Shaping a minibinder against an M24 peptidase domain

The target was a peptidase M24 domain-containing protein from Alphaproteobacteria: MVHYRPTNASKRVLDKNSLYLIDSGGQYVDGTTDVTRTVAIGKPTAEMKRHYSLVLKAHIGIATARFPKGTRGQDLDPFARRPLWEAGIDFDHGTGHGVGSYLSVHEGPQRLSRLGSEVLEPGMILSNEPGYYREGQYGIRLENLILVTPLTKIEGGEREMMGFETLTLVPFDRRLIDPKLFDPSELAWLNAYHARVRREVEPLILSDDRPWLRHATQKIG

The starting design was a 66-residue minibinder: RRRRRRRDRYLIPLKAPKGPDGPRSPVEEARIFFSPRDPDTVSVEVEFIDRDGRIVSSYVEVIPLR

This is the structural model for those sequences.
């Protein structure tokens, strides 16, 4: 699995306009802290915004997936990759891995990957972390944790479906989003996600940080 | 690092999943600061902060700019 970490940059030189990938998996948890964001340094180029937006479309494709009983992670991995494949790009790691329960220090067997053969069951937690890496220039990874939801009936549907609830509440960097690349349902998801981030996170952070959060969660598109 | 210049920041609020009786999880947030120290470098400082505003962990990466 490819990990991009900001810990050994002595061999790296960044352009003044570049991307910084932050993988903040921490040891300070009463739960998991697996979250990755990619943040602009300086002014993003159009190409950076296109790549970031494609990875975000990949992330949304997983986050909004509905799937029946018996579905395995390997069945869903292409949901993330499709917008990247249509653009002729890919990433060389699984879309997501399992996360253990509250008291577990080990990942579960479930994965969103070509090798993810475990059946997804309600209550399982996985990462949703598609990426794109341009060697020698920048890497993008957008990671949230997601929870498999109970089977429910969809109006007009014949089979009960599971889905995902996004557990991680961190804004995506609006400076890197090109709204023209998203369809209306994707923009609706993204804006609803940012509204939820603002609503649930603002009372939990320091008052000095709240203006940043309000700006970071403003409507897109 | 220039303490007089405003630092760009990006927050990563760390909201952990809770059990069904979920007492409020101590929210740790990460503050990421991008501080140009001189025209040829950027400092990236990441601070992990508890609910009381105390820094419980941090690291700094200094990156040359082209």
């Amino acid at each position: 699995m490819v990990h991009y970490r900001p810990t050994n940059a002595s061999k790296r030189v960044l352009d003044k306009n570049s991307l910084y990938l932050i993988d903040s998996g921490g040891q300070y948890v009463d739960g998991t802290t697996d979250v990755t964001r990619t943040v602009a340094i300086g002014k993003p180029t159009a190409e950076m915004k296109r790549h970031y937006s494609l990875v975000l479309k990949a992330h949304i494709g997983i986050a909004t997936a509905r799937f029946p009983k018996g579905t395995r992670g390997q069945d869903l991995d292409p949901f993330a990759r499709r917008p990247l494949w249509e653009a002729g790009i890919d990433f060389d790691h699984g879309t997501g891995h399992g996360v253990g329960s509250y008291l577990s220090v080990h990942e579960g067997p479930q994965r969103l990957s070509r090798l993810g053969s475990e059946v997804l069951e309600p209550g399982m937690i996985l990462s949703n972390e598609p990426g794109y890496y341009r060697e020698g220039q920048y890497g993008i990874r957008l990671e949230n944790l997601i929870l498999v939801t109970p089977l429910t009936k969809i109006e007009g549907g014949e089979r009960e479906m599971m889905g995902f609830e996004t557990l991680t509440l961190v804004p995506f960097d609006r400076r890197l989003i090109d709204p023209k690349l998203f369809d209306p349902s994707e923009l609706a998801w993204l804006n609803a996600y940012h509204a939820r981030v603002r609503r649930e996170v603002e009372p939990l952070i320091l008052s000095d940080d709240r203006p940043w959060l309000r700006h970071a969660t403003q409507k897109i598109g | 690092r220039r303490r007089r210049r405003r630092r760009d920041r990006y927050l990563i609020p760390l909201k952990a999943p809770k059990g069904p009786d979920g007492p409020r999880s101590p929210v740790e947030e990460a503050r990421i600061f991008f501080s140009p120290r001189d025209p040829d470098t950027v400092s990236v400082e990441v601070e992990f902060i508890d609910r009381d505003g105390r820094i419980v962990s941090s690291y700094v990466e200094v990156i040359p700019l082209r």

The site spanned a set of target strands bearing Y20, I22, V35, R37, V39 and I41, and a largely helical region where V201, L204, I205 and W212 lay near the acidic D208 and D209. The binder's first two strands reached both regions, while its tail ran along the target loop from V13 to K16. All structures and outcomes described here were computed, not measured.

The first step, P17Q+E29Y+Y59T, ranked far higher than the start and became the running best. On binder strand 2, E29 had held a negative charge close to target D209. Tyrosine kept the contact with target I205 and formed hydrogen bonds to D209 and the L206 backbone, plausibly turning repulsion into attraction. In the binder's long loop, Q17 settled against target G31, while T59 on strand 4 gave up a contact with target P6. The three contributions could not be separated.

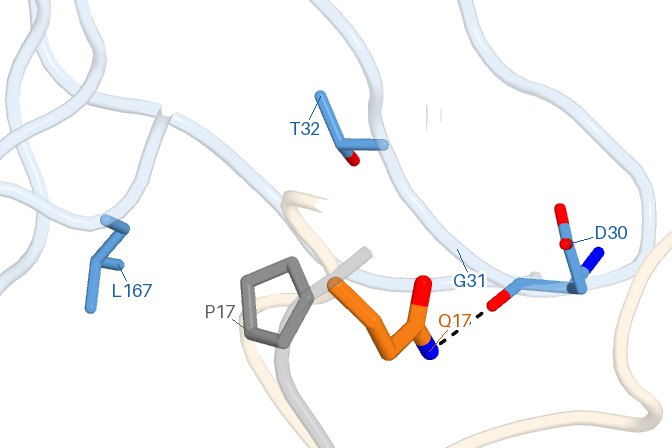
P17Q is shown with the old side chain in gray, the new one in orange, and target D30, G31, T32 and L167 in blue. Only one of the repeated predictions is pictured each time, with dashes for its possible hydrogen bonds; some don't hold up in repeat predictions, and the text doesn't count them.

In step 2, R24Y+P39D left the ranking about level, and the running best stood. Binder loop position 24 exchanged target D30 for its neighbor V29, and position 39 lost a faint contact with target K16. Apparently little was at stake in either exchange.

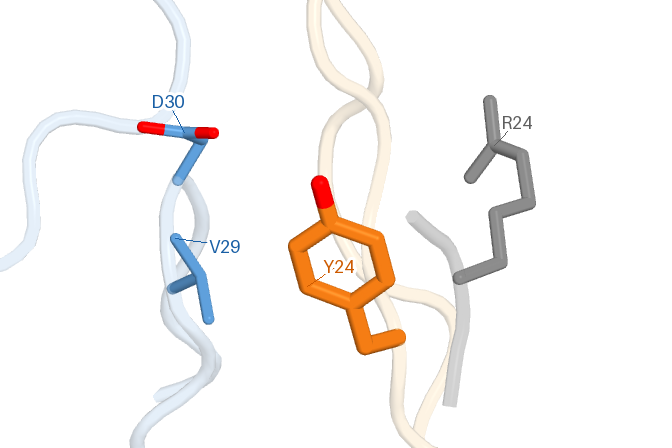
R24Y is shown beside target V29 and D30.

With P13Y+R24Y in step 3, predicted affinity rose, and both changes were kept. On binder strand 1, P13 had touched target V170 and V201; tyrosine lay against V201 and L204, a nonpolar helix surface suited to a broad ring. Binder Y24 again met target V29. Because R24Y had been part of a neutral pair, Y13 seemed the likelier contributor, though it was never tried alone.

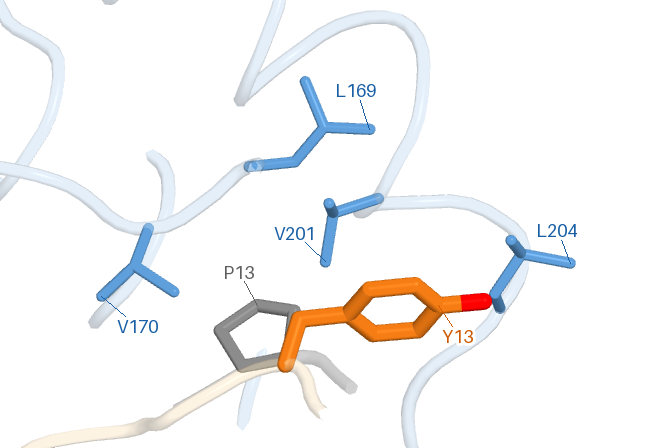
P13Y is shown among target L169, V170, V201 and L204.

Step 4, L11Q+I12V+F34L, ranked far lower and was discarded. The binder shifted, and two strand 1 positions roughly traded partners: position 11 moved from target D209 and W212 to R37, V39 and V170, while position 12 left target I22, R37 and V170 for W212. On strand 2, binder F34 had spanned target Y20, V39 and I41, but leucine reached only V39. Smaller or more polar side chains probably seated these strands less well.

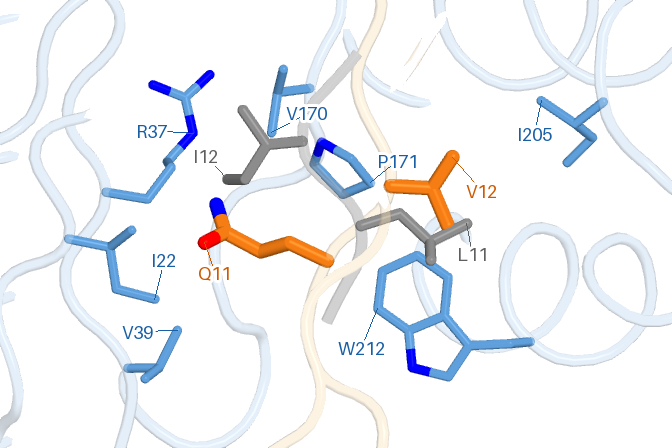
L11Q and I12V are shown with target I22, R37, V39, V170 and W212.

Q17L+K18R+Y29G+P39D, in step 5, came out far behind the running best in the prediction. Glycine removed all the contacts of binder Y29, and in the altered pose binder Y13 left target L204 for the vacated I205 and D209. In the long loop, L17 found target I125 and L167, but R18 lacked the lysine's salt bridge to target E165. The new loop contacts apparently did not offset the disruption.

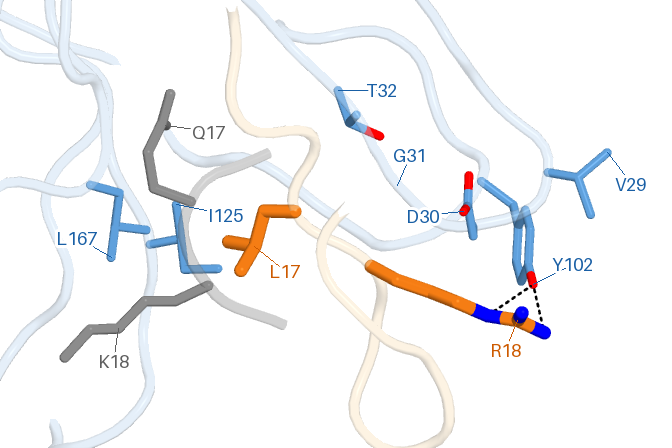
Q17L and K18R are shown near target D30, I125 and L167, with the old binder laid onto the new pose.

Predicted affinity fell steeply in step 6 with R9W+P20V+Y29Q+P64Q.

Binder W9 retained a backbone hydrogen bond to target W212 but, being uncharged, could not replace arginine's salt bridges to target D208 and D209. Binder Q29 only grazed the surface that tyrosine had covered, and V20 lost the proline's contact with target Y102. Although Q64 added a backbone hydrogen bond with target R12, the binder shifted, and none of the changes was kept.

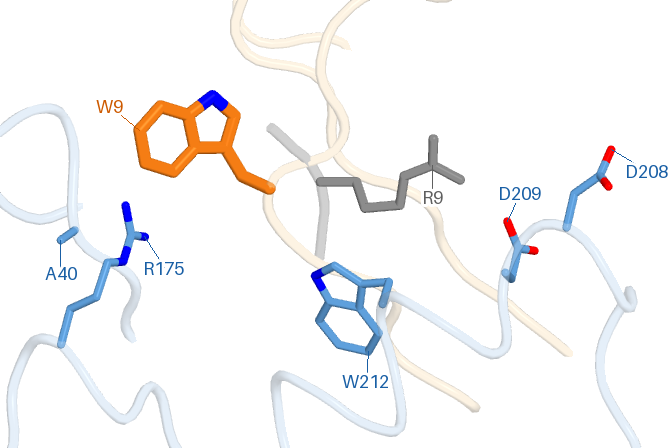
R9W is shown with target R175, D208, D209 and W212.

Step 7 introduced R9N+R31Y+V46M and ranked far worse than the running best. Both binder arginines had formed salt bridges with target D209. N9 kept only the backbone bond to target W212, while Y31 offered target D209 a neutral hydrogen bond. On strand 3, position 46 moved from target Y4 to I22 as the pose changed. Together with step 6, this suggested that the acidic patch favored positive partners.

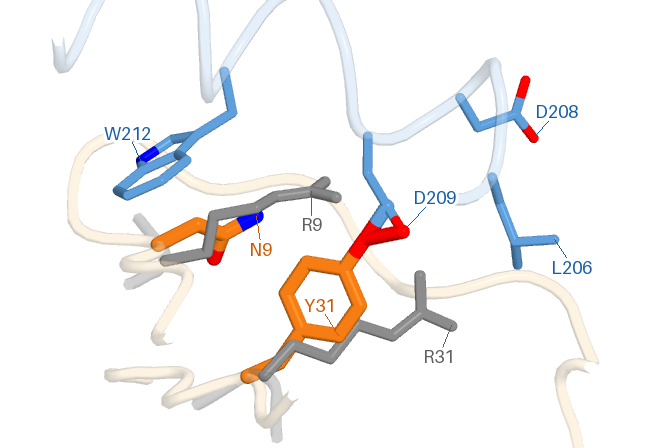
R9N and R31Y are shown near target L206, D208, D209 and W212.

In step 8, L11F+K15M ranked lower and was set aside. Binder L11 had rested against target D209 and W212, whereas the bulkier phenylalanine touched target R37, V39, V170, P171 and W212. Binder M15 also gained contacts, with target V2 and Y28. However, the binder moved, and its R9 lost hold of target D209 and W212. The added packing seemed to come at the expense of a neighbor.

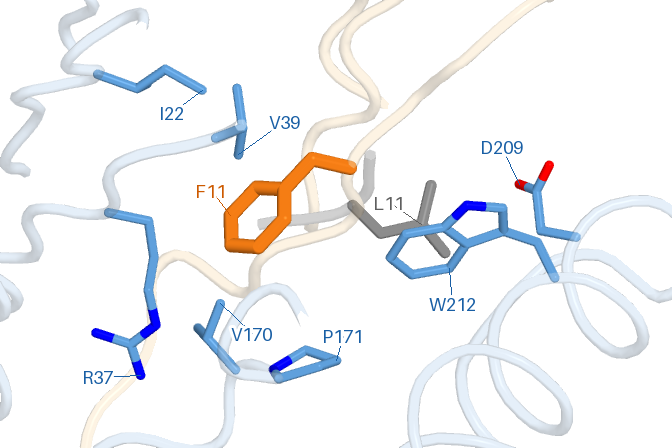
L11F is shown among target R37, V39, V170, P171, D209 and W212.

Step 9, D8F+I12M+P39D+V42L, came out ahead in the prediction and became the running best. Binder position 8 traded a salt bridge with target R175 for ring contacts with R175 and I41, and L42 on strand 3 also reached target I41, where valine had made no stable contact. The flexible M12 kept target I22 and R37 while exchanging V170 for V35. Binder D39 had no lasting partner, but its neighbor D40 paired with target K16, and binder R31 gained a salt bridge to target D208. Fuller coverage of the nonpolar strands and the new charge pairs may both have helped.

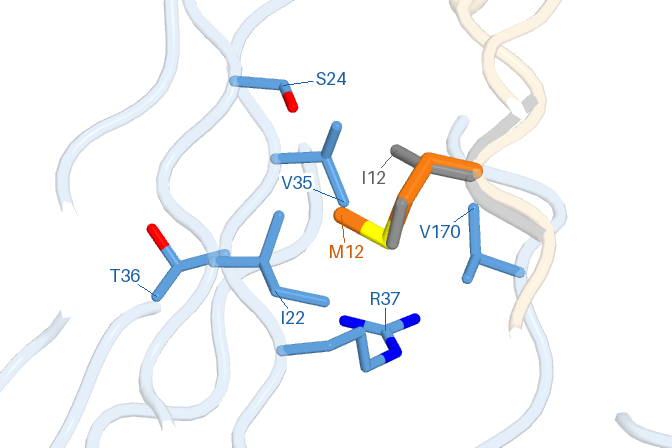
I12M is shown with target I22, V35, R37 and V170.

Y24T+E28Y+V44A lowered predicted affinity in step 10 and was not retained. Binder V44 on strand 3 had leaned on target Y20, which the shorter alanine scarcely reached, and binder F34 lost target V39. The new tyrosine at binder position 28 met target L204, while position 24 remained marginal. Thinner packing over the target strands was a plausible cause.

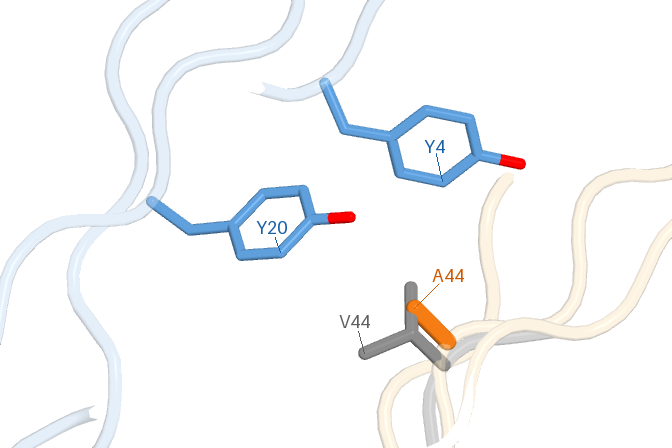
V44A is shown beside target Y4 and Y20.

Step 11, P26L+V27G+E61Y, ranked worse than the running best. The old binder residues had made at most fleeting contacts, V27 with target Y28 and E61 with target P6 and Y20, and the new ones made no stable ones. The contacts did not explain the result, although removing a proline and adding a glycine might have loosened the loop.

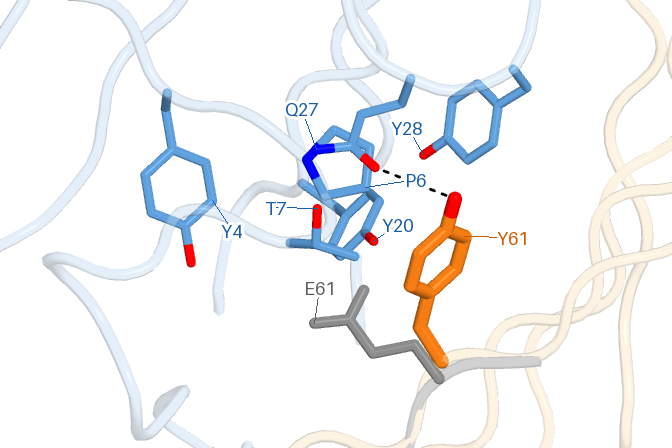
E61Y is shown near target Y4, P6, Y20 and Y28.

In step 12, Y13P+P20L+G22S+S25A came out behind in the prediction and was dropped. Binder Y13 had covered target L169, V201 and L204, whereas proline touched V170 and V201. In the binder loop, L20 reached target L167 and S22 hydrogen-bonded to target D30, but A25 lost target Y28. The result agreed with step 3 in suggesting a preference for the aromatic ring at position 13.

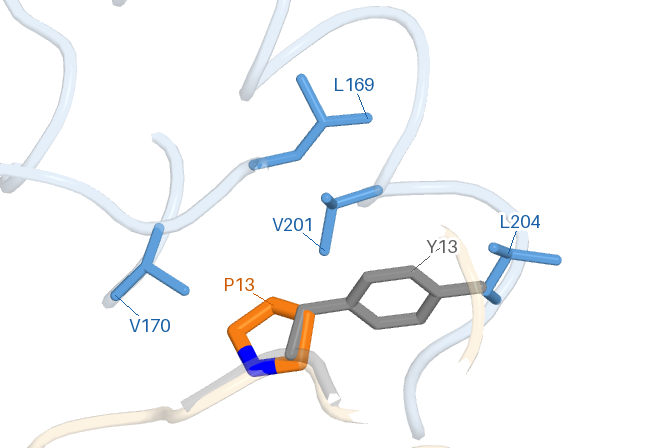
Y13P is shown with target L169, V170, V201 and L204.

Step 13, Y10L+I63E, ranked below the running best. On strand 1, binder Y10 had lain against target R37, V39, D173 and W212 and hydrogen-bonded to the backbone of P171 and D173. Leucine, with neither ring nor hydroxyl, kept only R37 and V39. Binder E63 held on to target L14 and added a hydrogen bond to target Y20, which apparently did not make up the loss.

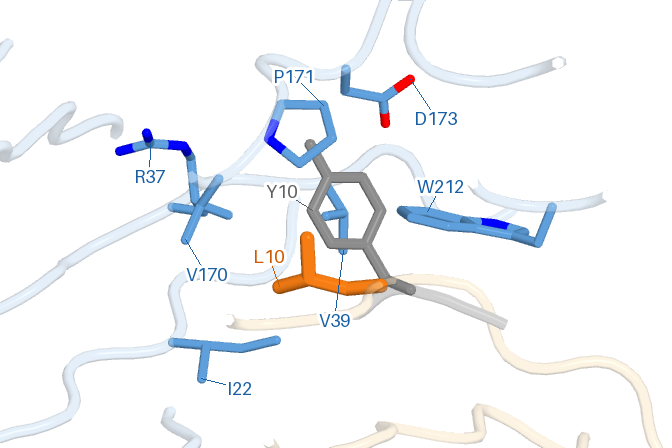
Y10L is shown among target R37, V39, P171, D173 and W212.

With Y29K+F34Y+R66K in step 14, predicted affinity fell sharply, and the running best stood. Binder K29 formed a salt bridge with target D209 but lost the tyrosine's contacts with target I205 and L206. Binder Y34 bonded to the backbone of target A40 but left target Y20. At the tail, K66 kept only target V13, losing a salt bridge to D15 and backbone bonds with L14 and K16. Even a complementary charge and two conservative changes could together displace the binder.

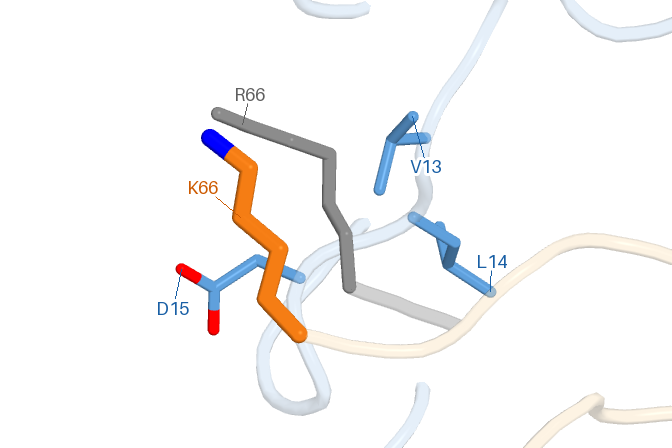
R66K is shown beside target V13, L14 and D15.

Step 15, M12S+G19I+P20M+Y24H, ranked worse and was discarded. Binder S12 hydrogen-bonded to target S24 but gave up methionine's packing against target I22, V35 and R37, a largely nonpolar surface that a small polar residue would probably cover poorly. Binder I19 touched target I125 in place of glycine's backbone bond with target D30. Nearby, M20 met target G31 and T32, and H24 met target V29.

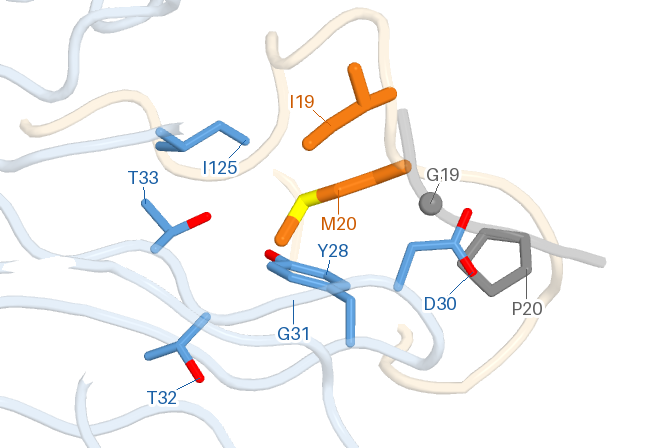
P20M and G19I are shown near target D30, G31, T32 and I125, with the old binder laid onto the new pose.

R9Y+M12L+Y13P+S25A, in step 16, trailed the running best in the prediction. Binder Y9 stayed against target W212 but lost arginine's links to target D208 and D209. The branched L12 touched target V35 and V170 while losing I22 and R37, and P13 again gave up target L169 and L204. Binder A25 kept target Y28 this time, so the visible losses lay mainly along strand 1.

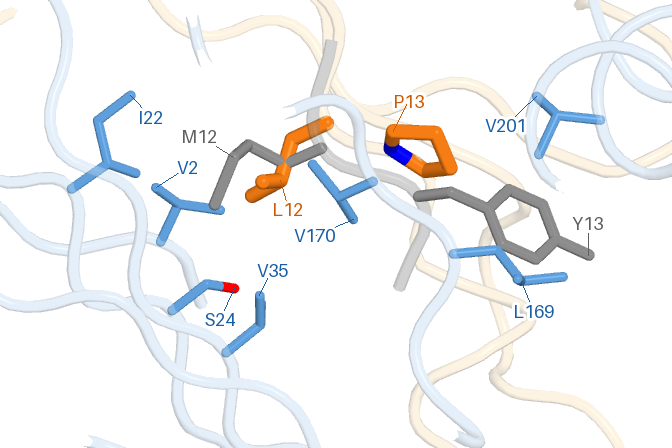
M12L and Y13P are shown with target I22, V35, L169, V170 and V201.

In step 17, A16E+P20D+Y29S ranked lower and was not kept. In the binder loop, E16 reached target T168, while D20 found no stable partner. Binder S29 made none of the tyrosine's contacts with target I205, L206 and D209, suggesting that a hydroxyl was of little use there without the ring's reach and surface.

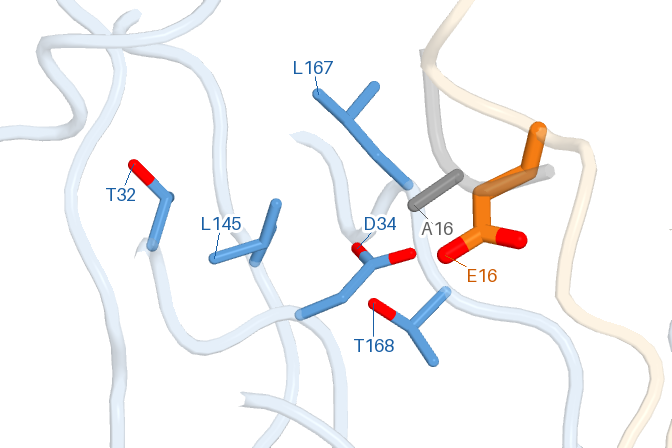
A16E is shown near target T32, L167 and T168.

The best design overall came from step 9 and ranked far higher than the start. It carried D8F+I12M+P13Y+P17Q+R24Y+E29Y+P39D+V42L+Y59T, and its interface was predicted with confidence.

Its sequence was: RRRRRRRFRYLMYLKAQKGPDGPYSPVEYARIFFSPRDDDTLSVEVEFIDRDGRIVSSTVEVIPLR

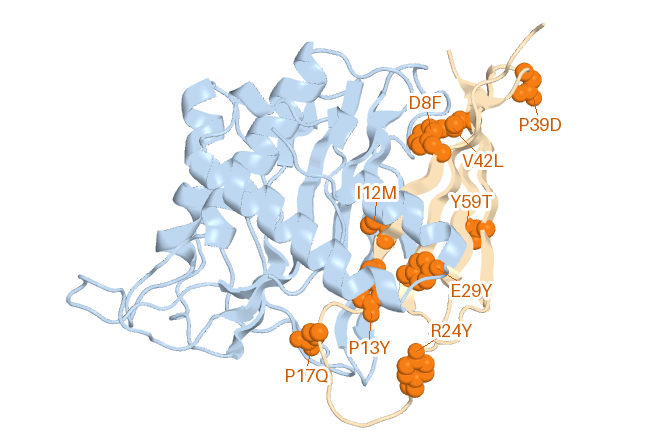
The final complex is shown with the target in pale blue, the binder in pale orange, and the side chains that differ from the start as orange spheres.

The predictions favored a binder anchored by its first two strands, although changes always came in groups and each positional preference was an inference. Near target D208 and D209, they favored arginines at binder positions 9 and 31 and a tyrosine at 29, able both to pack and to hydrogen-bond. Along strand 1, they favored tyrosine at 10 for its bonds to the target backbone, leucine at 11, methionine or isoleucine at 12, and tyrosine at 13 against the target helix. Nonpolar binder residues F8, F34, L42 and V44 covered the target strands around Y20 and I41, while binder R66 held the tail against target D15.

The predictions disfavored designs that removed those arginines, replaced binder Y29 with a small or flexible polar residue, or shortened the side chains covering the target strands. Extra contacts from the long loop did not rescue such designs, and every step that shifted the binding pose ranked lower.